# Recognition of RsfS by a nanobody

RsfS is a bacterial ribosomal silencing factor that keeps the large ribosomal subunit from joining the small one. The site considered here spans part of its β-sheet, nearby loops and an adjoining helical stretch, and mixes hydrophobic with charged side chains.

Target sequence: MERASADPRSPFATPFQLAQRAAALSSDKKSADIVILDLRELSSVTDFFVICSGRSDIQVRAICDHVTQELKAEGVVPLATEGVERGRWALLDFGDVVVHVFQEGVRRVFDLERLWLQAPRWTYESGSVIETAPV

Starting nanobody: EVQLQASGGGLVQPGGSLRLSCAASGITVSDYIMSWYRQAPGKQREVVATIQPLGVTGYQDSVEGRFTISRDMAKNTVYLQMNSLKPEDTAVYFCNASRILRGFLDYWGQGTQVTVSS

The predicted pose of the binder on its target:
């Protein structure tokens, strides 16, 4: 558990802005099917998921490294990371936002988007987020 | 204490069928994403099938159409029905319960060996 008094203050005014930034950073590494899920009314653990895909274990790691490195330069470090080395399903926990980076085949098996069917959601495309209807 | 008890493995001929069972205690299977993984010698453990709390299922491409994950809520048990078995399905199969929130929360069962050979 990290103590907040030693950590840099987040430059993002809202958790949604952090989620948008994480989505943009994953897009820089050509991540596919980038989705933001709003969990604020569905879970007490985190505010948003960012879910995206890479085509290979190498690309999954590249996405994770880029997101982590760029957010660190902007004053945000993850509380925990898991699965980055294996590159099949990586999790980057930034507190209010959790980023899931899947290899494409693994994403289909878990289908996290369907776990929260009622969650408001957006896709990230070409520099902007686009709200989409729940499934 | 959470326990996941996997069973039902064995030796079968190609084209045969097996049904794996994962009896859970200490959790309710409908509160978790329940999964079957498999691991062949020298390879990484890979997810084969999942069933979500609301009943939605997912399958690895190589088993879709041949394997079926299901659960019996009265017995708190998850099943993997494996039909049309092939030699490449030979592996130790593991049951897993996970809540995908902040970090992975995983409970693993002991493996059960499935061997498909002529």
């Amino acid at each position: 558990m990290e103590r907040a008094s030693a950590d840099p203050r987040s430059p993002f005014a809202t958790p949604f802005q952090l989620a948008q930034r994480a989505a943009a950073l994953s897009s820089d590494k050509k991540s596919a099917d980038i989705v933001i899920l709003d969990l604020r009314e569905l879970s007490s653990v985190t505010d948003f998921f960012v879910i995206c895909s890479g085509r290979s274990d190498i690309q999954v790691r590249a996405i994770c490294d880029h997101v982590t490195q760029e957010l660190k330069a902007e004053g945000v470090v993850p509380l925990a990371t898991e699965g980055v080395e294996r590159g099949r399903w990586a999790l980057l926990d930034f507190g209010d936002v959790v980023v899931h980076v899947f290899q494409e085949g693994v994403r289909r098996v878990f289908d996290l988007e369907r776990l929260w069917l009622q969650a408001p959601r957006w896709t990230y495309e070409s520099g902007s987020v686009i709200e989409t209807a729940p499934v | 204490e959470v326990q996941l008890q996997a069973s039902g493995g064995g030796l079968v001929q190609p084209g045969g069928s097996l049904r794996l069972s994962c009896a859970a205690s200490g959790i309710t299977v409908s509160d978790y994403i329940m999964s079957w993984y498999r691991q062949a010698p020298g390879k990484q453990r890979e997810v084969v099938a999942t069933i979500q709390p609301l009943g939605v299922t997912g399958y690895q491409d190589s088993v879709e159409g041949r394997f079926t994950i299901s659960r019996d809520m009265a017995k708190n048990t998850v099943y993997l029905q494996m039909n049309s078995l092939k030699p490449e399905d030979t592996a130790v199969y593991f049951c897993n319960a996970s809540r995908i929130l902040r970090g992975f929360l995983d409970y693993w069962g002991q493996g059960t060996q499935v061997t498909v050979s002529s």

Residues are numbered sequentially along each chain, not by an antibody convention. Every structure and every verdict on binding below comes from computation rather than experiment. Each mutant is built from the incumbent, the best design so far, and compared with it. All substitutions are in the nanobody.

## I100N

In this model, I100N appears to leave the nanobody far worse at binding RsfS. I100, in CDR3, packs against the target's W89 and L112, whereas the mutant cannot be placed with confidence. A polar amide is probably a poor partner for these hydrophobic side chains.

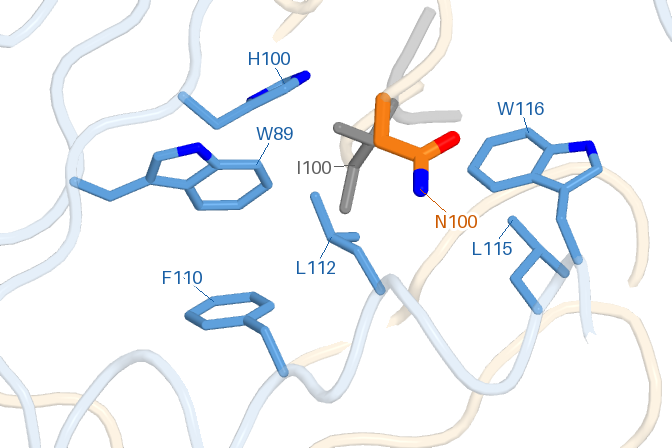
I100N near target W89, F110 and L112, with the old side chain gray, the new one orange and target residues blue. These views use one predicted model apiece and draw its polar contacts as dashes; some don't hold up in repeat predictions, and the text doesn't count them.

## F104Y

The prediction is that F104Y lowers affinity. F104, also in CDR3, rests on target E82, W89 and L91 and hydrogen-bonds to E82 through its backbone. The mutant has no reliable pose, so the cause is uncertain, but the rigid ring may have nowhere suitable to put an added hydroxyl.

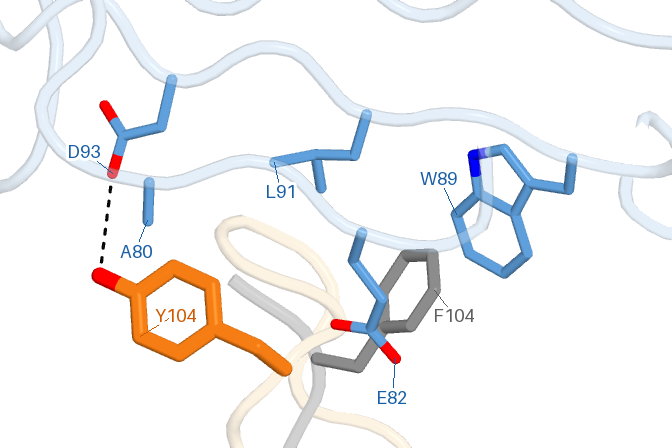
F104Y with target E82, W89 and L91.

## G103R

Carrying G103R, the nanobody is predicted to outperform the incumbent. The CDR3 glycine only grazes target E82 and L91; arginine lies against A80, E82 and D93 and forms a salt bridge with D93. The nanobody's I33 also gains target L115, and its R102 gains V98. A side chain that reaches this acidic part of the sheet plausibly helps, and G103R is carried forward.

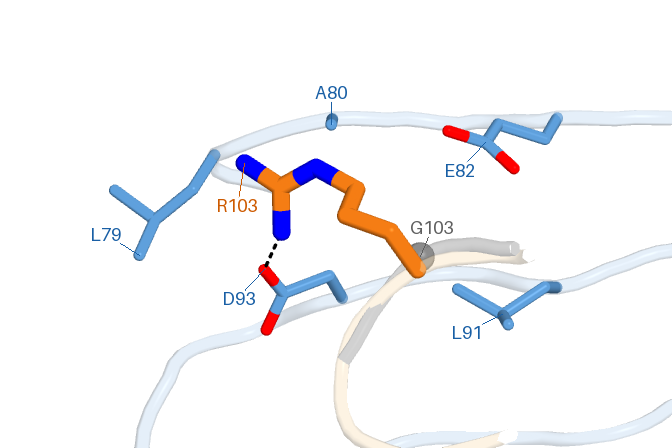
G103R with target A80, E82 and D93.

## R102Y

R102Y appears to weaken modelled binding. R102, in CDR3, packs against target V45, T46, D93 and V98 and forms its own salt bridge with D93. Tyrosine merely brushes V45. Despite small gains nearby, the nanobody's R103 loses A80 and E82, and F104 loses its backbone hydrogen bond, suggesting that the loop shifts.

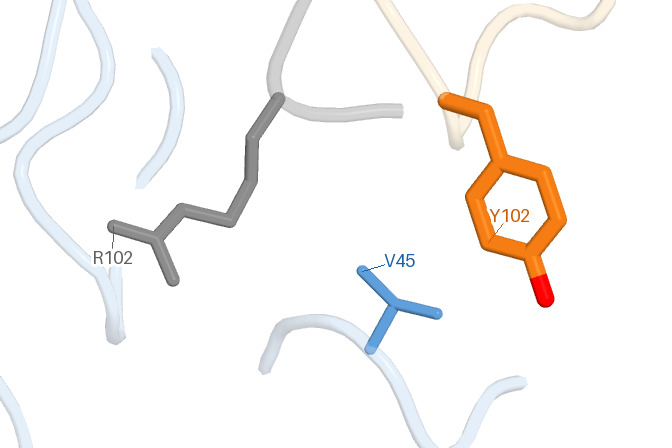
R102Y near target V45, with the old binder laid onto the new pose.

## I33L/Y59R/R102L

It would seem that I33L/Y59R/R102L leaves predicted affinity lower. In CDR1, L33 keeps target F110 but loses L115, while CDR2 position 59 hardly reaches V109 with either side chain. L102 finds no lasting contact, and its CDR3 neighbours suffer the same losses as with tyrosine. A new hydrogen bond from framework Q44 to target R88 does not compensate. No substitution can be blamed individually.

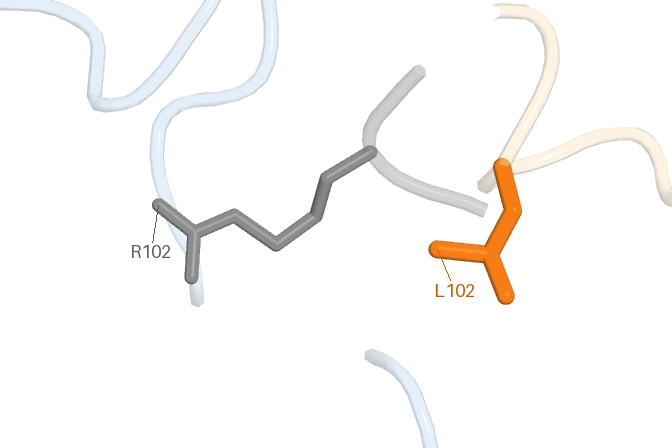
R102L, with the old binder laid onto the new pose and no target residue close enough to draw.

## T50H

With T50H, the nanobody is expected to fall far short of the incumbent. T50, in CDR2, hydrogen-bonds to the backbone of target V109 and packs against V109 and F110. No dependable pose emerges with histidine, whose ring is probably too bulky for such a close approach to the main chain.

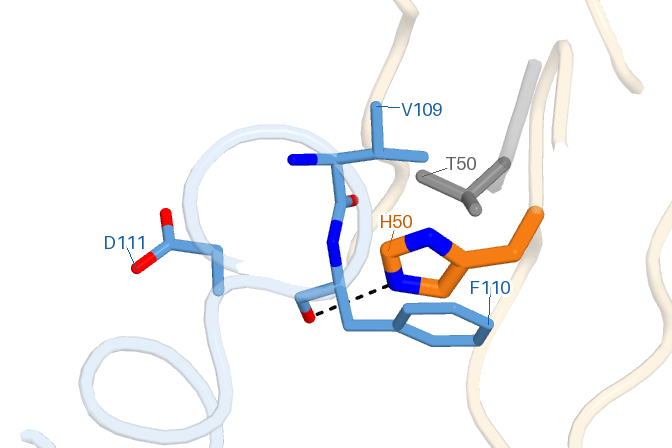
T50H with target V109, F110 and D111.

## P53R/V56H/R103E

In this model, P53R/V56H/R103E makes binding much poorer. In the incumbent's CDR2, P53 touches target L115 and V56 touches R114, while R103 pairs with D93. The mutant's position is unresolved. Glutamate beside target E82 and D93 could be repelled, but either CDR2 substitution may also contribute.

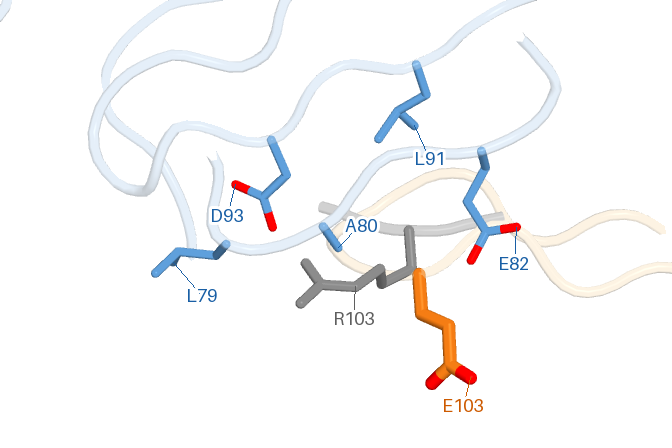
R103E with target A80, E82 and D93.

## R102M

Computed affinity drops with R102M. Methionine is long and flexible like arginine but uncharged: it loses the salt bridge to target D93 and only skims V45. The nanobody's F104 again loses its backbone hydrogen bond, and I33 leaves target L115. Length alone does not seem to replace arginine.

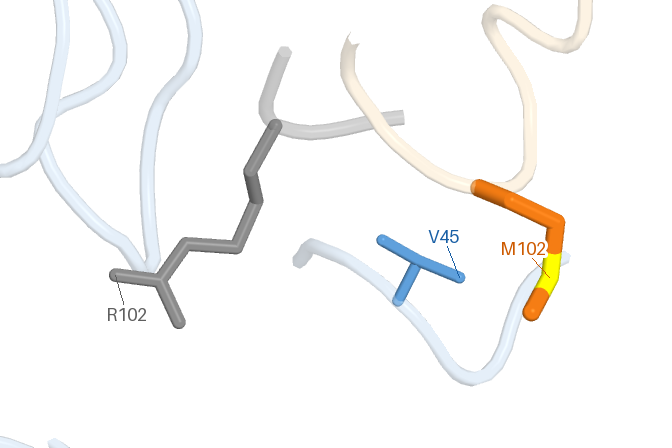
R102M near target V45, with the old binder laid onto the new pose.

## R102Q

The R102Q mutant is predicted to underperform the incumbent. Glutamine can donate hydrogen bonds, yet it keeps just a faint contact with target V45, and the nanobody's R103 and F104 lose the same contacts as with tyrosine. These results suggest that the charge pair with target D93 helps seat this version of CDR3.

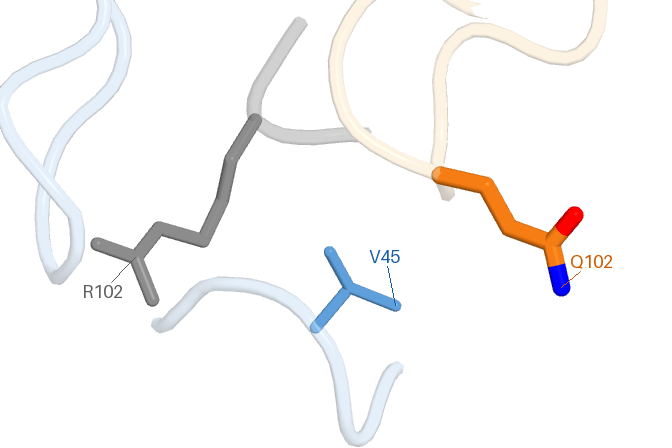
R102Q near target V45, with the old binder laid onto the new pose.

## Q52L/L101R/R102F

Q52L/L101R/R102F appears to leave the nanobody far worse at binding in the model. Q52, in CDR2, hydrogen-bonds to the backbone of target F110 and D111, which a leucine side chain cannot do. In CDR3, L101R puts charge where leucine meets target V45, and R102F removes a partner of D93. No credible pose results, and the effects cannot be separated.

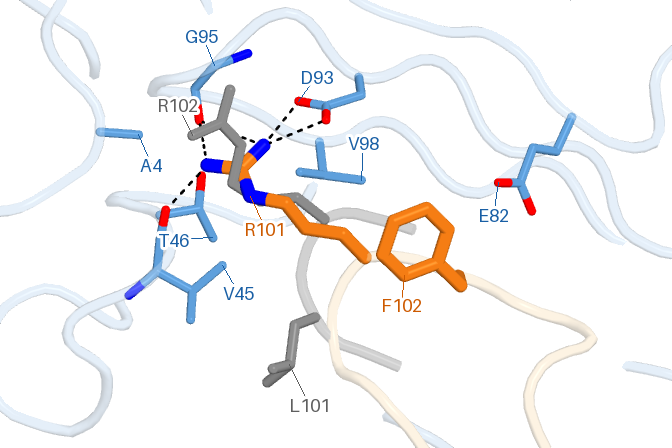
L101R and R102F with target V45, T46 and D93.

## R103T

It would seem that R103T leaves predicted affinity about where it was. Threonine packs against target E82 but gives up A80 and the salt bridge with D93. The nanobody's R102 trades packing on T46 and V98 for hydrogen bonds to the backbone of V45 and G95. The salt bridge from position 103 thus looks dispensable, and the earlier gain may owe something simply to replacing glycine. The incumbent keeps R103.

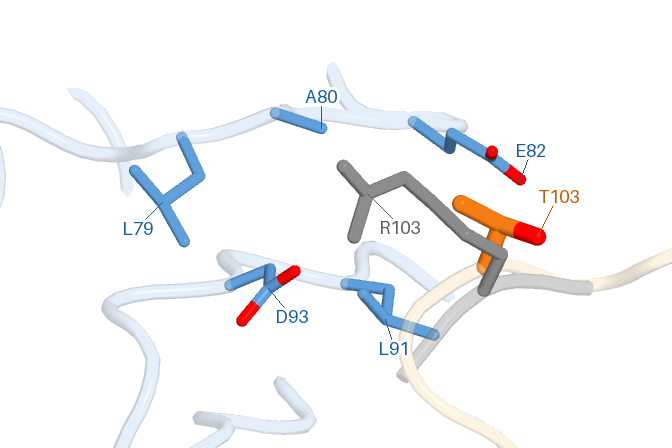
R103T with target A80, E82 and D93.

## F104R

Bearing F104R, the nanobody is predicted to surpass the incumbent. Arginine keeps the backbone hydrogen bond to target E82 and the packing on W89, but no longer packs on E82 or L91; the nanobody's R103 also leaves E82. These contacts do not explain the gain. A flexible, positive side chain may suit the acidic surroundings better than either aromatic ring. F104R is carried forward.

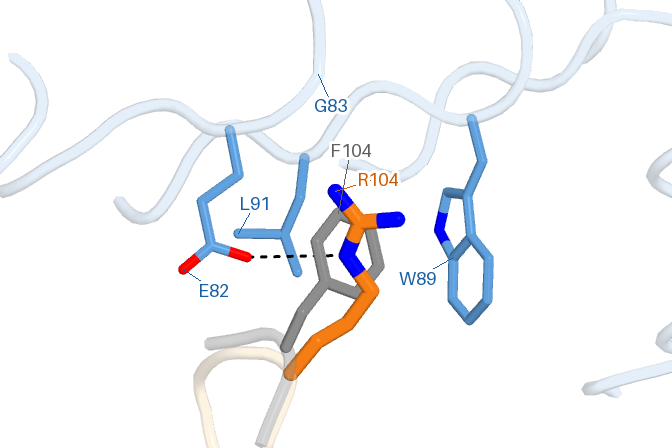
F104R with target E82, W89 and L91.

## V56T/S98L/R102G

In this model, V56T/S98L/R102G leaves binding much the same. T56 loosens the contact with target R114, and G102 forfeits arginine's packing and salt bridge. However, L98, replacing a CDR3 serine with no stable contact, packs on target W89 and F110, and the nanobody's R104 gains a hydrogen bond to the W89 backbone. Gains may offset losses, so R102 is not indispensable in every setting. The incumbent stays.

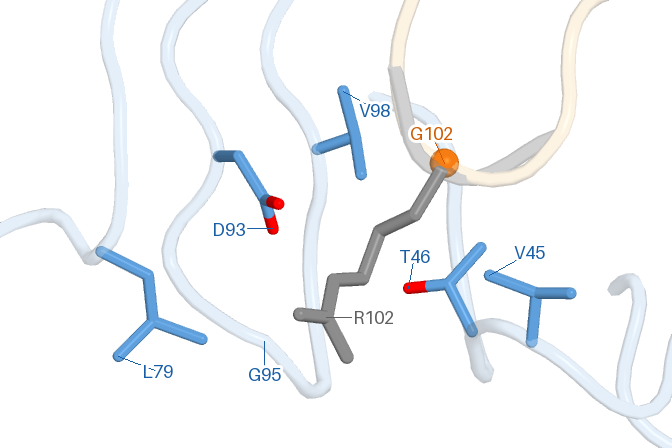
R102G with target V45, T46, D93 and V98.

## G58N/L101A/R102G

Predicted affinity falls sharply with G58N/L101A/R102G. N58, in CDR2, packs on target V109, which glycine scarcely reached, and position 101 makes little contact before or after. With R102 gone, the nanobody's R103 also loses target D93, leaving that aspartate without either arginine partner. This may account for the fall, although no substitution is isolated.

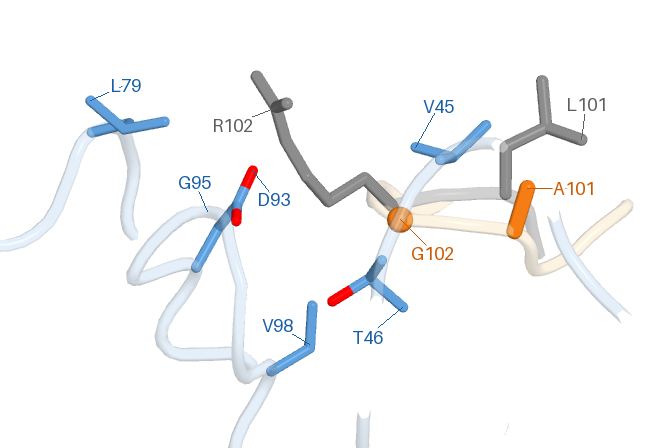
R102G and L101A with target V45, T46 and D93.

## I100L

The I100L mutant roughly matches the incumbent in predicted binding. Leucine retains isoleucine's contacts with target F49, W89 and L112 and adds H100. Taken with the asparagine result, this suggests that hydrophobic bulk matters more than branching. I100 is retained.

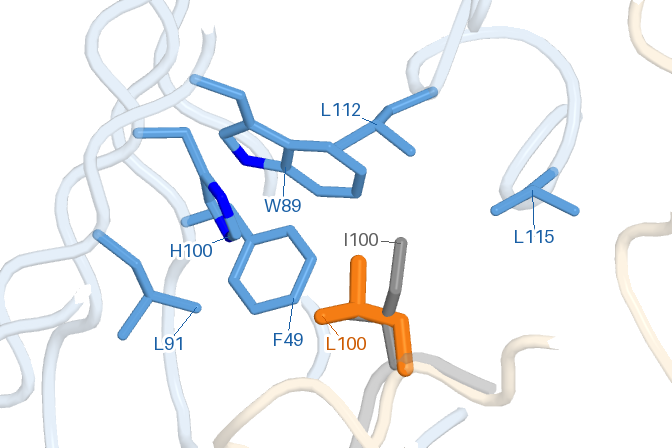
I100L with target F49, W89, H100 and L112.

## V56T

V56T alone appears to make modelled binding neither better nor worse. Threonine has nearly the shape of valine and packs on target R114 as valine does, so this contact seems to tolerate a hydroxyl. The incumbent is unchanged.

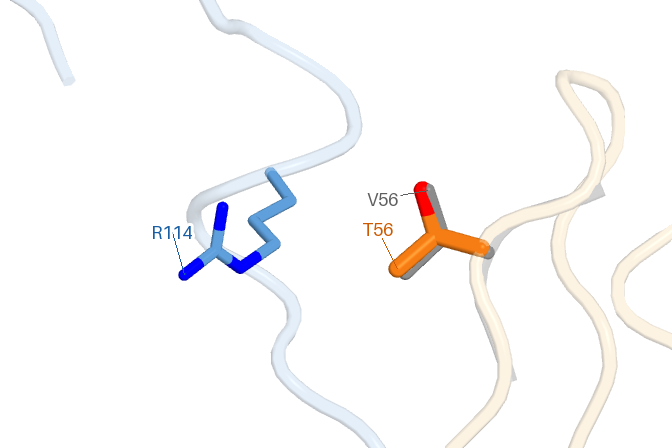
V56T with target R114.

## V56T/S98L/L101A

It would seem that V56T/S98L/L101A raises predicted affinity. L98 again packs on target W89 and F110, and the nanobody's R104 again hydrogen-bonds to the W89 backbone, this time with R102 in place. T56 lightly touches D111 and R114, while A101, like the leucine before it, only grazes V45 and F49. The new aromatic contacts make S98L a plausible contributor, but it is never tested alone. All three substitutions are kept.

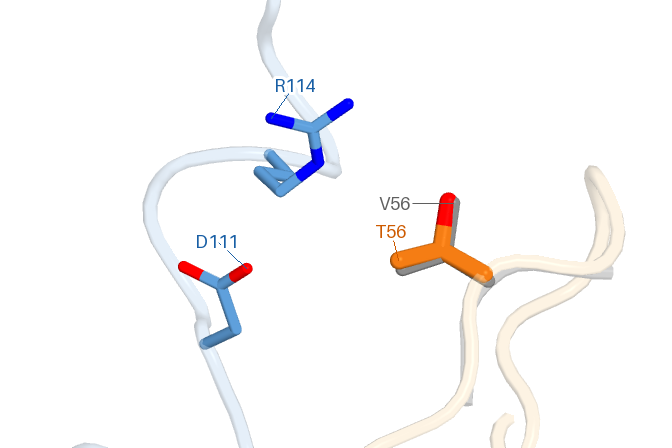
V56T with target D111 and R114.

## The resulting nanobody

The best design overall carries V56T/S98L/L101A/G103R/F104R. It is predicted to bind far better than the starting nanobody, with a confidently modelled interface that also includes salt bridges from its R102 to target E2 and from its R104 to target E82.

Final nanobody: EVQLQASGGGLVQPGGSLRLSCAASGITVSDYIMSWYRQAPGKQREVVATIQPLGTTGYQDSVEGRFTISRDMAKNTVYLQMNSLKPEDTAVYFCNALRIARRRLDYWGQGTQVTVSS

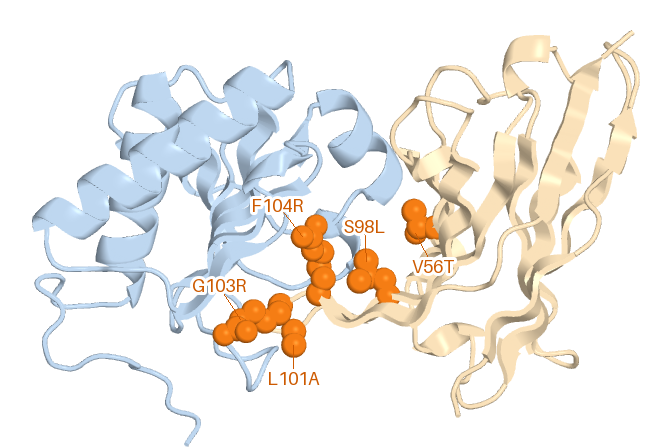
The whole final complex, with the target pale blue, the binder pale orange and side chains that differ from the start as orange spheres.

## What RsfS wants from a binder

The predictions favor hydrophobic side chains against the target's F49, W89, F110 and L112: isoleucine or leucine at nanobody position 100, and probably leucine at 98. Beside them, they favor positive charge facing target E82 and D93, with arginine at 102 and 104, and arginine or threonine at 103.

Along the helical stretch, the favored designs keep the compact T50 and the amide of Q52 for hydrogen bonds to the target's backbone. The nanobody's I33 and V47 cover target F110 and its D61 pairs with target R108, though none of these is tested alone. Position 56 accepts valine or threonine, and alanine serves at 101 in the final combination.

The models argue against asparagine at 100, histidine at 50, tyrosine at 104 and an uncharged replacement for R102 made on its own. On weaker evidence from combined substitutions, they also discourage an acid at 103 and leaving target D93 without a positive partner.